Mutating an antibody Fv against a Rubrivirga FAS1 domain-containing protein

The target is a FAS1 domain-containing protein from Rubrivirga: MTQPELSTLVAAVQRADLVSALNGPGPYTVFAPIDPAWTMDLGEIDDDQLADVLTYHVVEGDYRSTELTDGMTLETLNGEELTIQTLQNRDPMMKVDDADIVYADIESSNGRVHLINLVLDPTRGSGAQ

The starting Fv, numbered sequentially along each chain, is: VH: EVQLQQSGAELVRAGSSVKMSCKASGYTFTDPYMNWVKQRPGQGLEWIGYIDPEDGETKYNEKFKGKTTLTVDKSSSTAYMQLRSLTSEDSAVYFCARAMQPVSPGTMGYWGQGTTLTVSS VL: DIQMTQTTSSLSASLGDRVTISCRASQDILMRLNWYQQKPDGTVKLLIYYAALLHSGVPSRFSGSGSGTDYSLTISNLEQEDIATYFCQQRDDLPFTFGGGTKLEIK

The two are predicted to dock like this:
């Protein structure tokens, strides 16, 4: 990951010891929060909690934005599922869970990155859906 | 290289109609939406609407419904805007503006040079 | 409709200055805001999308910030080519709407 707008994500991946896992053969699709998306205090969560959050942003497979359809679910490395929405009545934009995809289809050697505006919460569905 | 080439300046009489064009090149025409924007001095910029070139589906700013028709010709990679029942209020520069990506219709990443419309009484 | 307000309609600054242009939305637009530059010859370019992200090819002296209803565009180390009018635009809800523009002149 060489995007300067992802410096917080890169630091979080390093802290959670996920660099080797995410540099594997893939392919992986990463929903990558941009730096302004990080509203949480990372000092308040431990490394295991951070790893649970980060692995919720990663899906096995190479998913182009054109392959993401409304209502589609994707199982993450965390084991929980993401939901894709394509909203048509307010803002015709693609979302993953509650996050906007602000820039799509950044290619990497082992997958694809979609930039998002919020850090995804793996616990959002644990009784709140 | 993405290029949007708009048709030339128009001088038309009030009450008539005009159809202006926006010819696209350097990308897959049917993937991103095409927006249209009006600019009058003192009025700033106004979004007119957009069209999905794949299926021709449109959304219009309510201020321009009834005034404006957006269409595309896929075979020539050209978007069109027709304005009808012209008045002096329609005198402006009109831009076509392509979405930056298909997922971001309202982020106008590439703009044509503008077409100046002058409506005479 | 979401109103976008740029209270400063024109602004003068010197070469090398740091300039900040403000934009206010009538409601929280969740950082769904773009900045455009219109040169004196009428050409328009996207500078910033999603409040803070630089569009491809835009010089790094341009930056964007803000959240909620209040946003700004900053130009560091002002250059002659930066003579232009700058517009903010929300893309939170239809119709998409623009601020009134801020014309930047260099002394």

All structures and binding outcomes here are predictions, with no measured affinities behind them.

The first candidate carries light-chain A52F, and predicted binding is essentially unchanged. The CDR-L2 alanine has no consistent contact with the target, while the phenylalanine reaches target I34 and P36. Touching more surface here brings no evident benefit, so the starting design remains the parent.

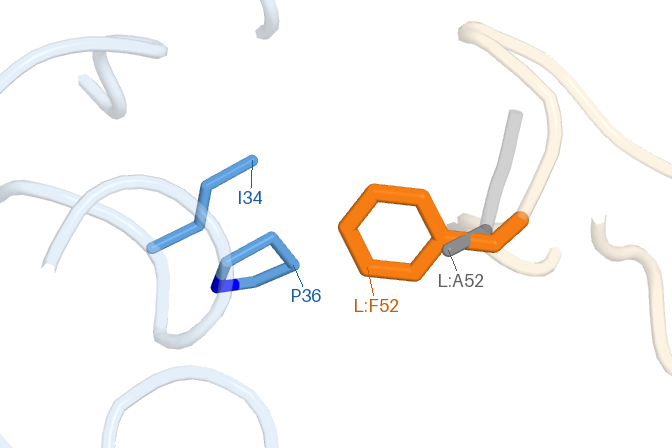
Light-chain A52F beside target I34 and P36, with the old side chain gray, the new one orange and target residues blue. Throughout, dashed lines are the polar contacts of just the one model drawn; only those that persist from model to model count as bonds in the text.

Next come heavy-chain M100F and light-chain D92L, and predicted affinity falls. In CDR-H3, phenylalanine lies against target Y103 just as methionine does. In CDR-L3, leucine cannot keep the aspartate's salt bridge to target R90 and holds that residue through a backbone hydrogen bond. New hydrogen bonds form elsewhere, but heavy-chain Y50 and P105 leave target P92. The lost charge pair is a plausible cause, though neither mutation is tested alone. Both are dropped.

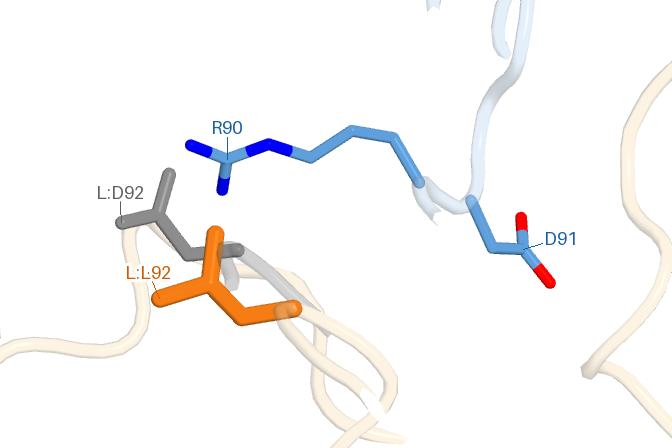
Light-chain D92L with target R90 and D91.

Combining heavy-chain S104L with light-chain L94M is predicted to be advantageous. The CDR-H3 serine only grazes target I101 and V102, whereas leucine rests against target D91, P92 and V102. In CDR-L3, the old leucine just brushes target R90, but methionine lies along target N89 and the two backbones hydrogen bond.

The Fv also shifts on the target, so that heavy-chain K59 hydrogen bonds to target N89 and heavy-chain V103 pairs backbones with target M93. A closer fit around this target loop probably explains the gain, although the credit cannot be split between the mutations. This candidate becomes the parent.

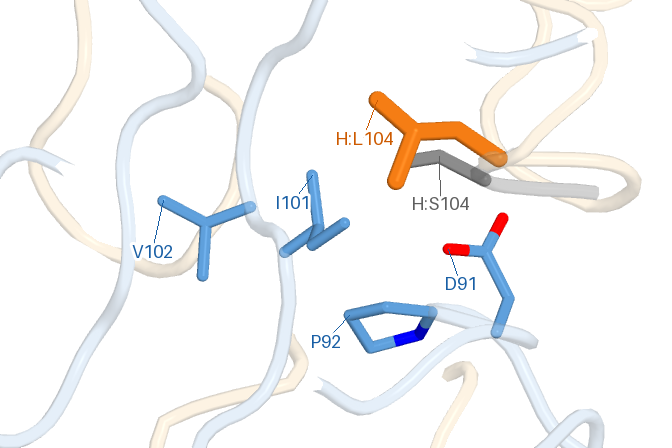
Heavy-chain S104L among target D91, P92, I101 and V102.

With light-chain Y50A and L53V, predicted binding is reduced. The tyrosine in CDR-L2 covers target V102 and N117 and hydrogen bonds to the latter, while alanine retains only the V102 contact. The nearby change to valine trades target P4 for E5. Losing a ring that offers both a broad face and a hydroxyl seems the likelier problem, but the two changes are not separated. The parent stays.

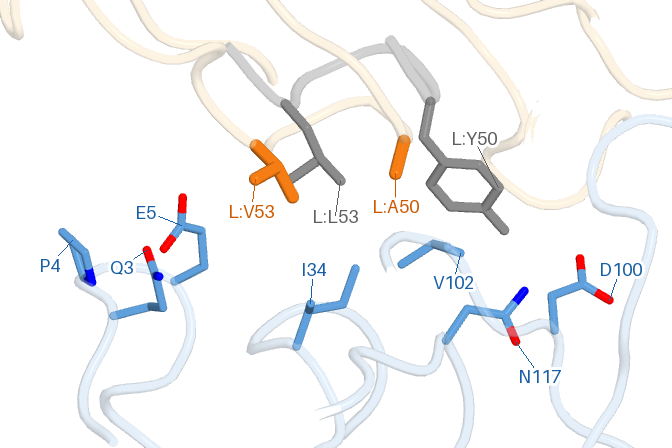
Light-chain Y50A and L53V near target P4, E5, V102 and N117.

Predicted affinity falls sharply for heavy-chain Q101I together with light-chain F96Q. Isoleucine in CDR-H3 still touches target Y103 and A104, but it has no amide to reproduce the glutamine's hydrogen bond to the A104 backbone. In CDR-L3, the phenylalanine's contact with target R90 gives way to a glutamine that hydrogen bonds to target D91. Heavy-chain K59 also loses its bond to target N89. The new polar contact apparently cannot replace what is removed, and neither mutation is kept.

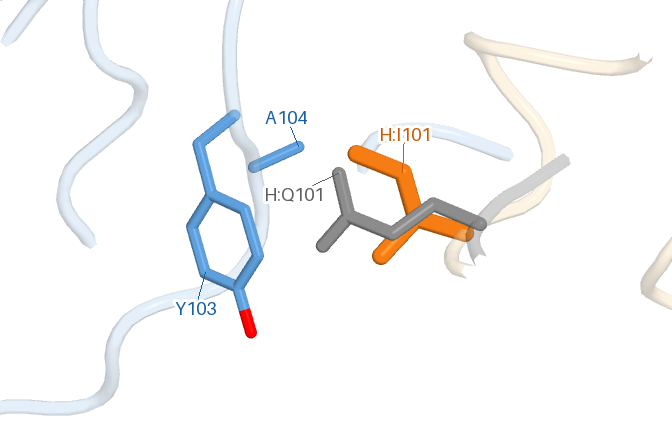
Heavy-chain Q101I against target Y103 and A104.

The pairing of heavy-chain Y33N and L104Q is computed to be unfavorable. The CDR-H1 tyrosine only skims target M93, and asparagine makes no lasting contact. Glutamine at heavy-chain 104 stays on target P92 and hydrogen bonds to the backbone of target V102, but gives up the leucine's contact with target D91. The cost could come from this altered fit or from removing an aromatic ring that may support the antibody's own loops. The parent is retained.

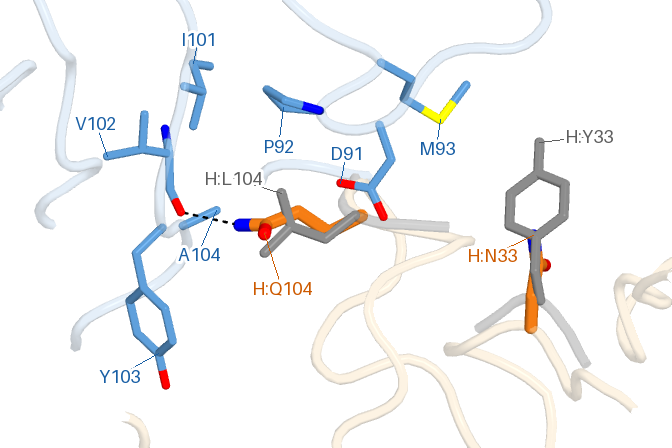
Heavy-chain L104Q and Y33N with target D91, P92, M93 and V102.

On its own, heavy-chain P105R is predicted to be damaging. The proline sits against target D91 and M93, while arginine touches target P92 instead. Its neighbors suffer too: heavy-chain V103 loses its backbone bond to target M93, and heavy-chain L104 lifts off target D91 and P92. This suggests that, in this parent, proline helps hold CDR-H3 in a useful shape. The mutation is set aside.

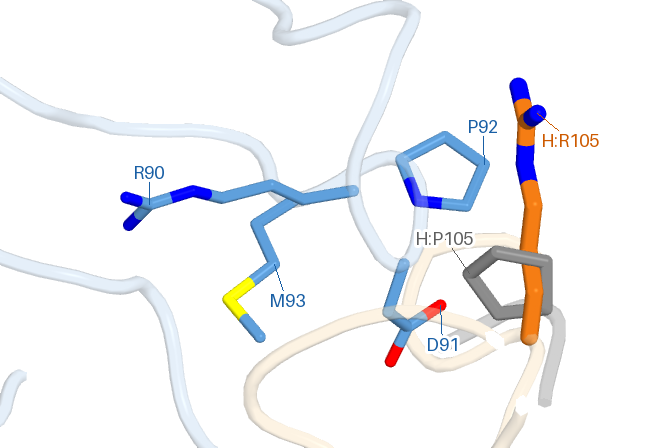
Heavy-chain P105R beside target D91, P92 and M93.

For light-chain R91T, predicted affinity rises. The CDR-L3 arginine has a salt bridge to target D91, which threonine gives up while preserving close contact and hydrogen bonding to that residue's backbone. Light-chain Y50 gains a hydrogen bond to target D100, and heavy-chain V103 picks up target A104 while leaving target M94. A compact side chain may let the surrounding residues settle better, which would outweigh the charge pair. This is the new parent.

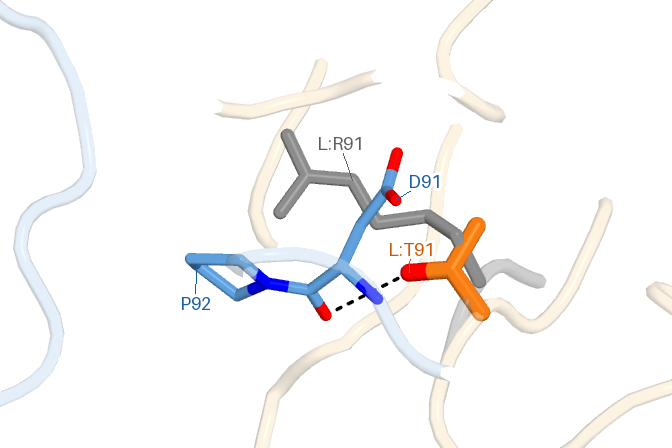
Light-chain R91T next to target D91 and P92.

Light-chain R32S is predicted to be tolerated, with no clear gain. The CDR-L1 arginine lies across target R90, D91 and P92 and forms a salt bridge with target D100, but it also puts positive charge near target R90. Serine hydrogen bonds to that arginine and to the target D91 backbone, and light-chain D92 regains its salt bridge to target R90. Lost attraction and relieved repulsion may roughly cancel. The parent keeps its arginine.

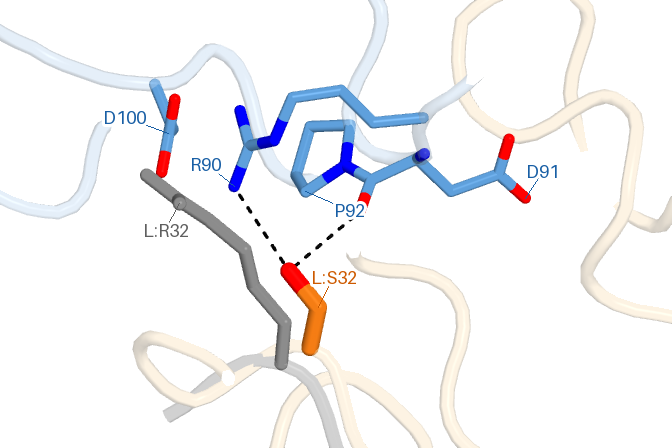
Light-chain R32S with target R90, D91, P92 and D100.

When heavy-chain Q101N and P105R go in together, predicted binding is improved. Asparagine keeps the glutamine's contacts with target Y103 and A104, including the hydrogen bond to the A104 backbone. Arginine touches target M93 as proline does, and its backbone now hydrogen bonds to target D91, something proline's nitrogen cannot do. Between them, heavy-chain V103 gains contact with target M93, M94 and I101.

The same arginine was computed to be unfavorable earlier, so context seems to matter. The shorter amide, the threonine now at light-chain 91, or both may let CDR-H3 accommodate it. Both mutations are carried forward.

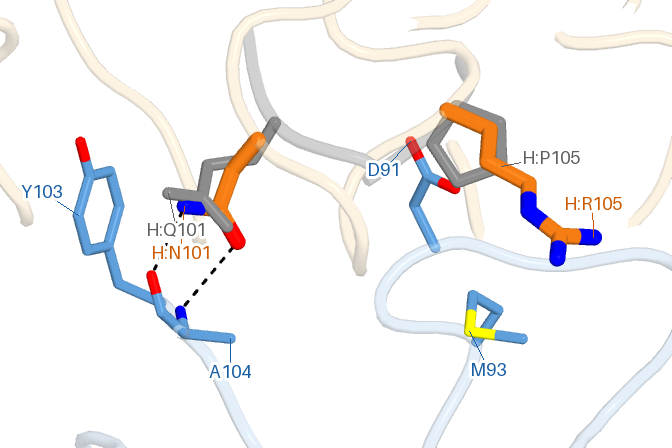
Heavy-chain Q101N and P105R with target D91, M93, Y103 and A104.

Predicted affinity drops with heavy-chain V103L. Valine nestles among target M93, M94, I101, Y103 and A104. Leucine keeps most of this and the backbone bond to target M93, but reaches out to target S65 and loses target Y103. The contacts change only modestly, so my inference is that the shorter, beta-branched shape suits this hydrophobic patch better. Valine stays.

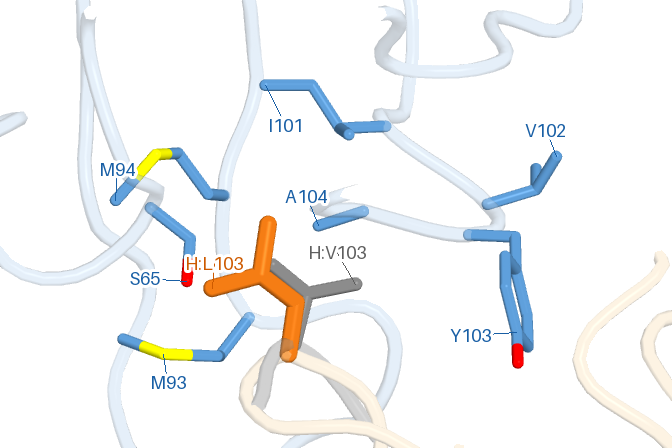
Heavy-chain V103L among target S65, M93, M94, I101, Y103 and A104.

Light-chain Y49H plus T91R is computed to be strongly unfavorable. Histidine at this framework position touches target Y103 as tyrosine does. The restored arginine keeps the threonine's backbone interactions with target D91 without recovering a salt bridge. Meanwhile, light-chain Y50 loses its contact with target P92 and its hydrogen bond to target D100. That agrees with the earlier preference for threonine, although histidine may add to the cost. Both are discarded.

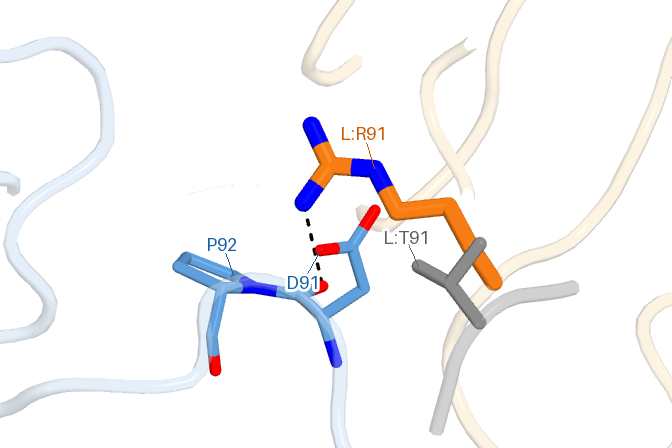
Light-chain T91R beside target D91 and P92.

Heavy-chain L104N with light-chain M94L leaves predicted binding about level. Asparagine has only glancing contact with target D91 and P92, where leucine sits snugly. The light-chain leucine matches methionine in both its contact and its backbone bond with target N89. Heavy-chain R105 gains hydrogen bonds to the backbone of target L87 and Q88, perhaps offsetting the looser fit. The parent is unchanged.

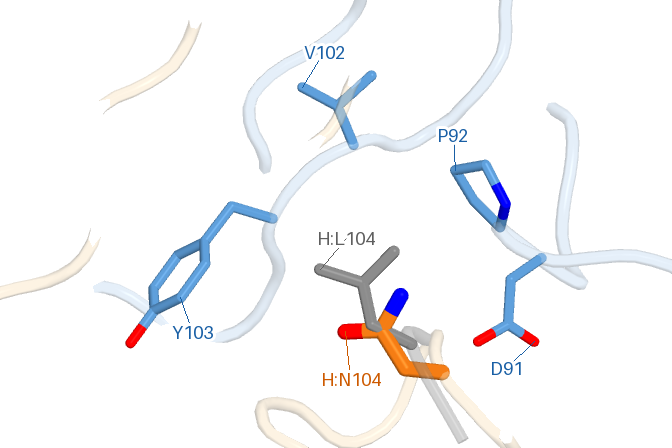
Heavy-chain L104N near target D91 and P92.

Heavy-chain L104M alone is predicted to be tolerated, with no advantage. Methionine covers target D91 and P92 much as leucine does, as one might expect of a similarly sized hydrophobic residue. Heavy-chain R105 again reaches the backbone of target L87 and Q88, while heavy-chain K59 loses its bond to target N89. Leucine is kept.

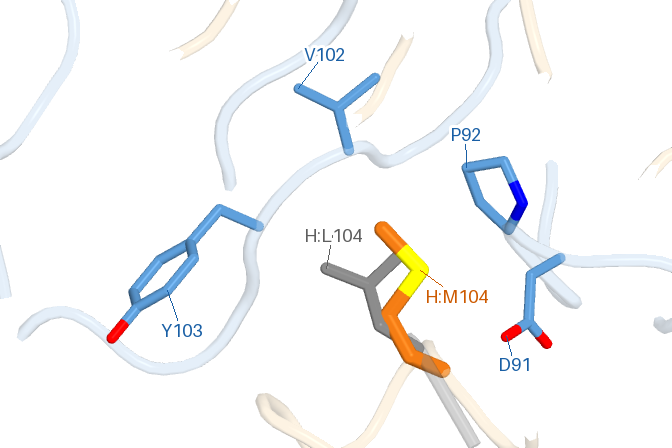
Heavy-chain L104M against target D91 and P92.

The best design overall carries heavy-chain Q101N, S104L and P105R with light-chain R91T and L94M. Its predicted binding is far better than the start's, and its interface is modelled with confidence: VH: EVQLQQSGAELVRAGSSVKMSCKASGYTFTDPYMNWVKQRPGQGLEWIGYIDPEDGETKYNEKFKGKTTLTVDKSSSTAYMQLRSLTSEDSAVYFCARAMNPVLRGTMGYWGQGTTLTVSS VL: DIQMTQTTSSLSASLGDRVTISCRASQDILMRLNWYQQKPDGTVKLLIYYAALLHSGVPSRFSGSGSGTDYSLTISNLEQEDIATYFCQQTDDMPFTFGGGTKLEIK

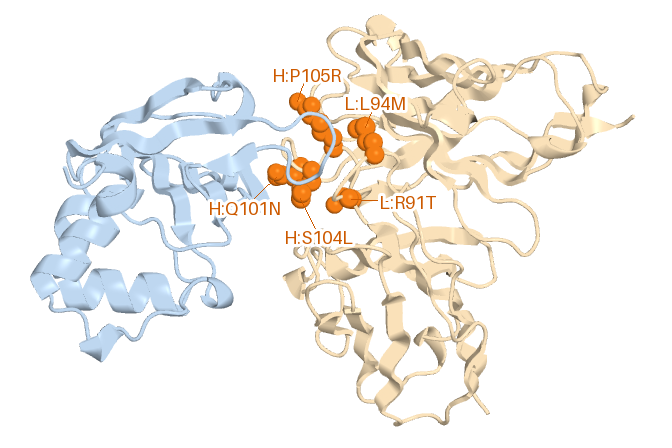
The whole final complex, with the target pale blue, the Fv pale orange and side chains that differ from the start as orange spheres.

The predictions favor a binder that grips the target's N89 to M93 loop, largely through backbone hydrogen bonds, and covers the neighboring D100 to A104 stretch. In the heavy chain, that means an amide at 101 for the target A104 backbone and valine at 103 for the hydrophobic patch. Arginine at heavy-chain 105 is favored only alongside heavy-chain N101 and light-chain T91. In the light chain, the favored set is threonine at 91 against target D91, tyrosine at 50 for target D100 and N117, aspartate at 92 for target R90, and aromatic rings at 49 and 96, though the evidence for all but the threonine comes from paired mutations.

There is more freedom at heavy-chain 104 and light-chain 32, 52 and 94. The predictions argue against leucine at heavy-chain 103, arginine at light-chain 91, and combinations that strip the amide, acid or rings just named. An extra contact or salt bridge appears worthwhile only when the surrounding loops still fit.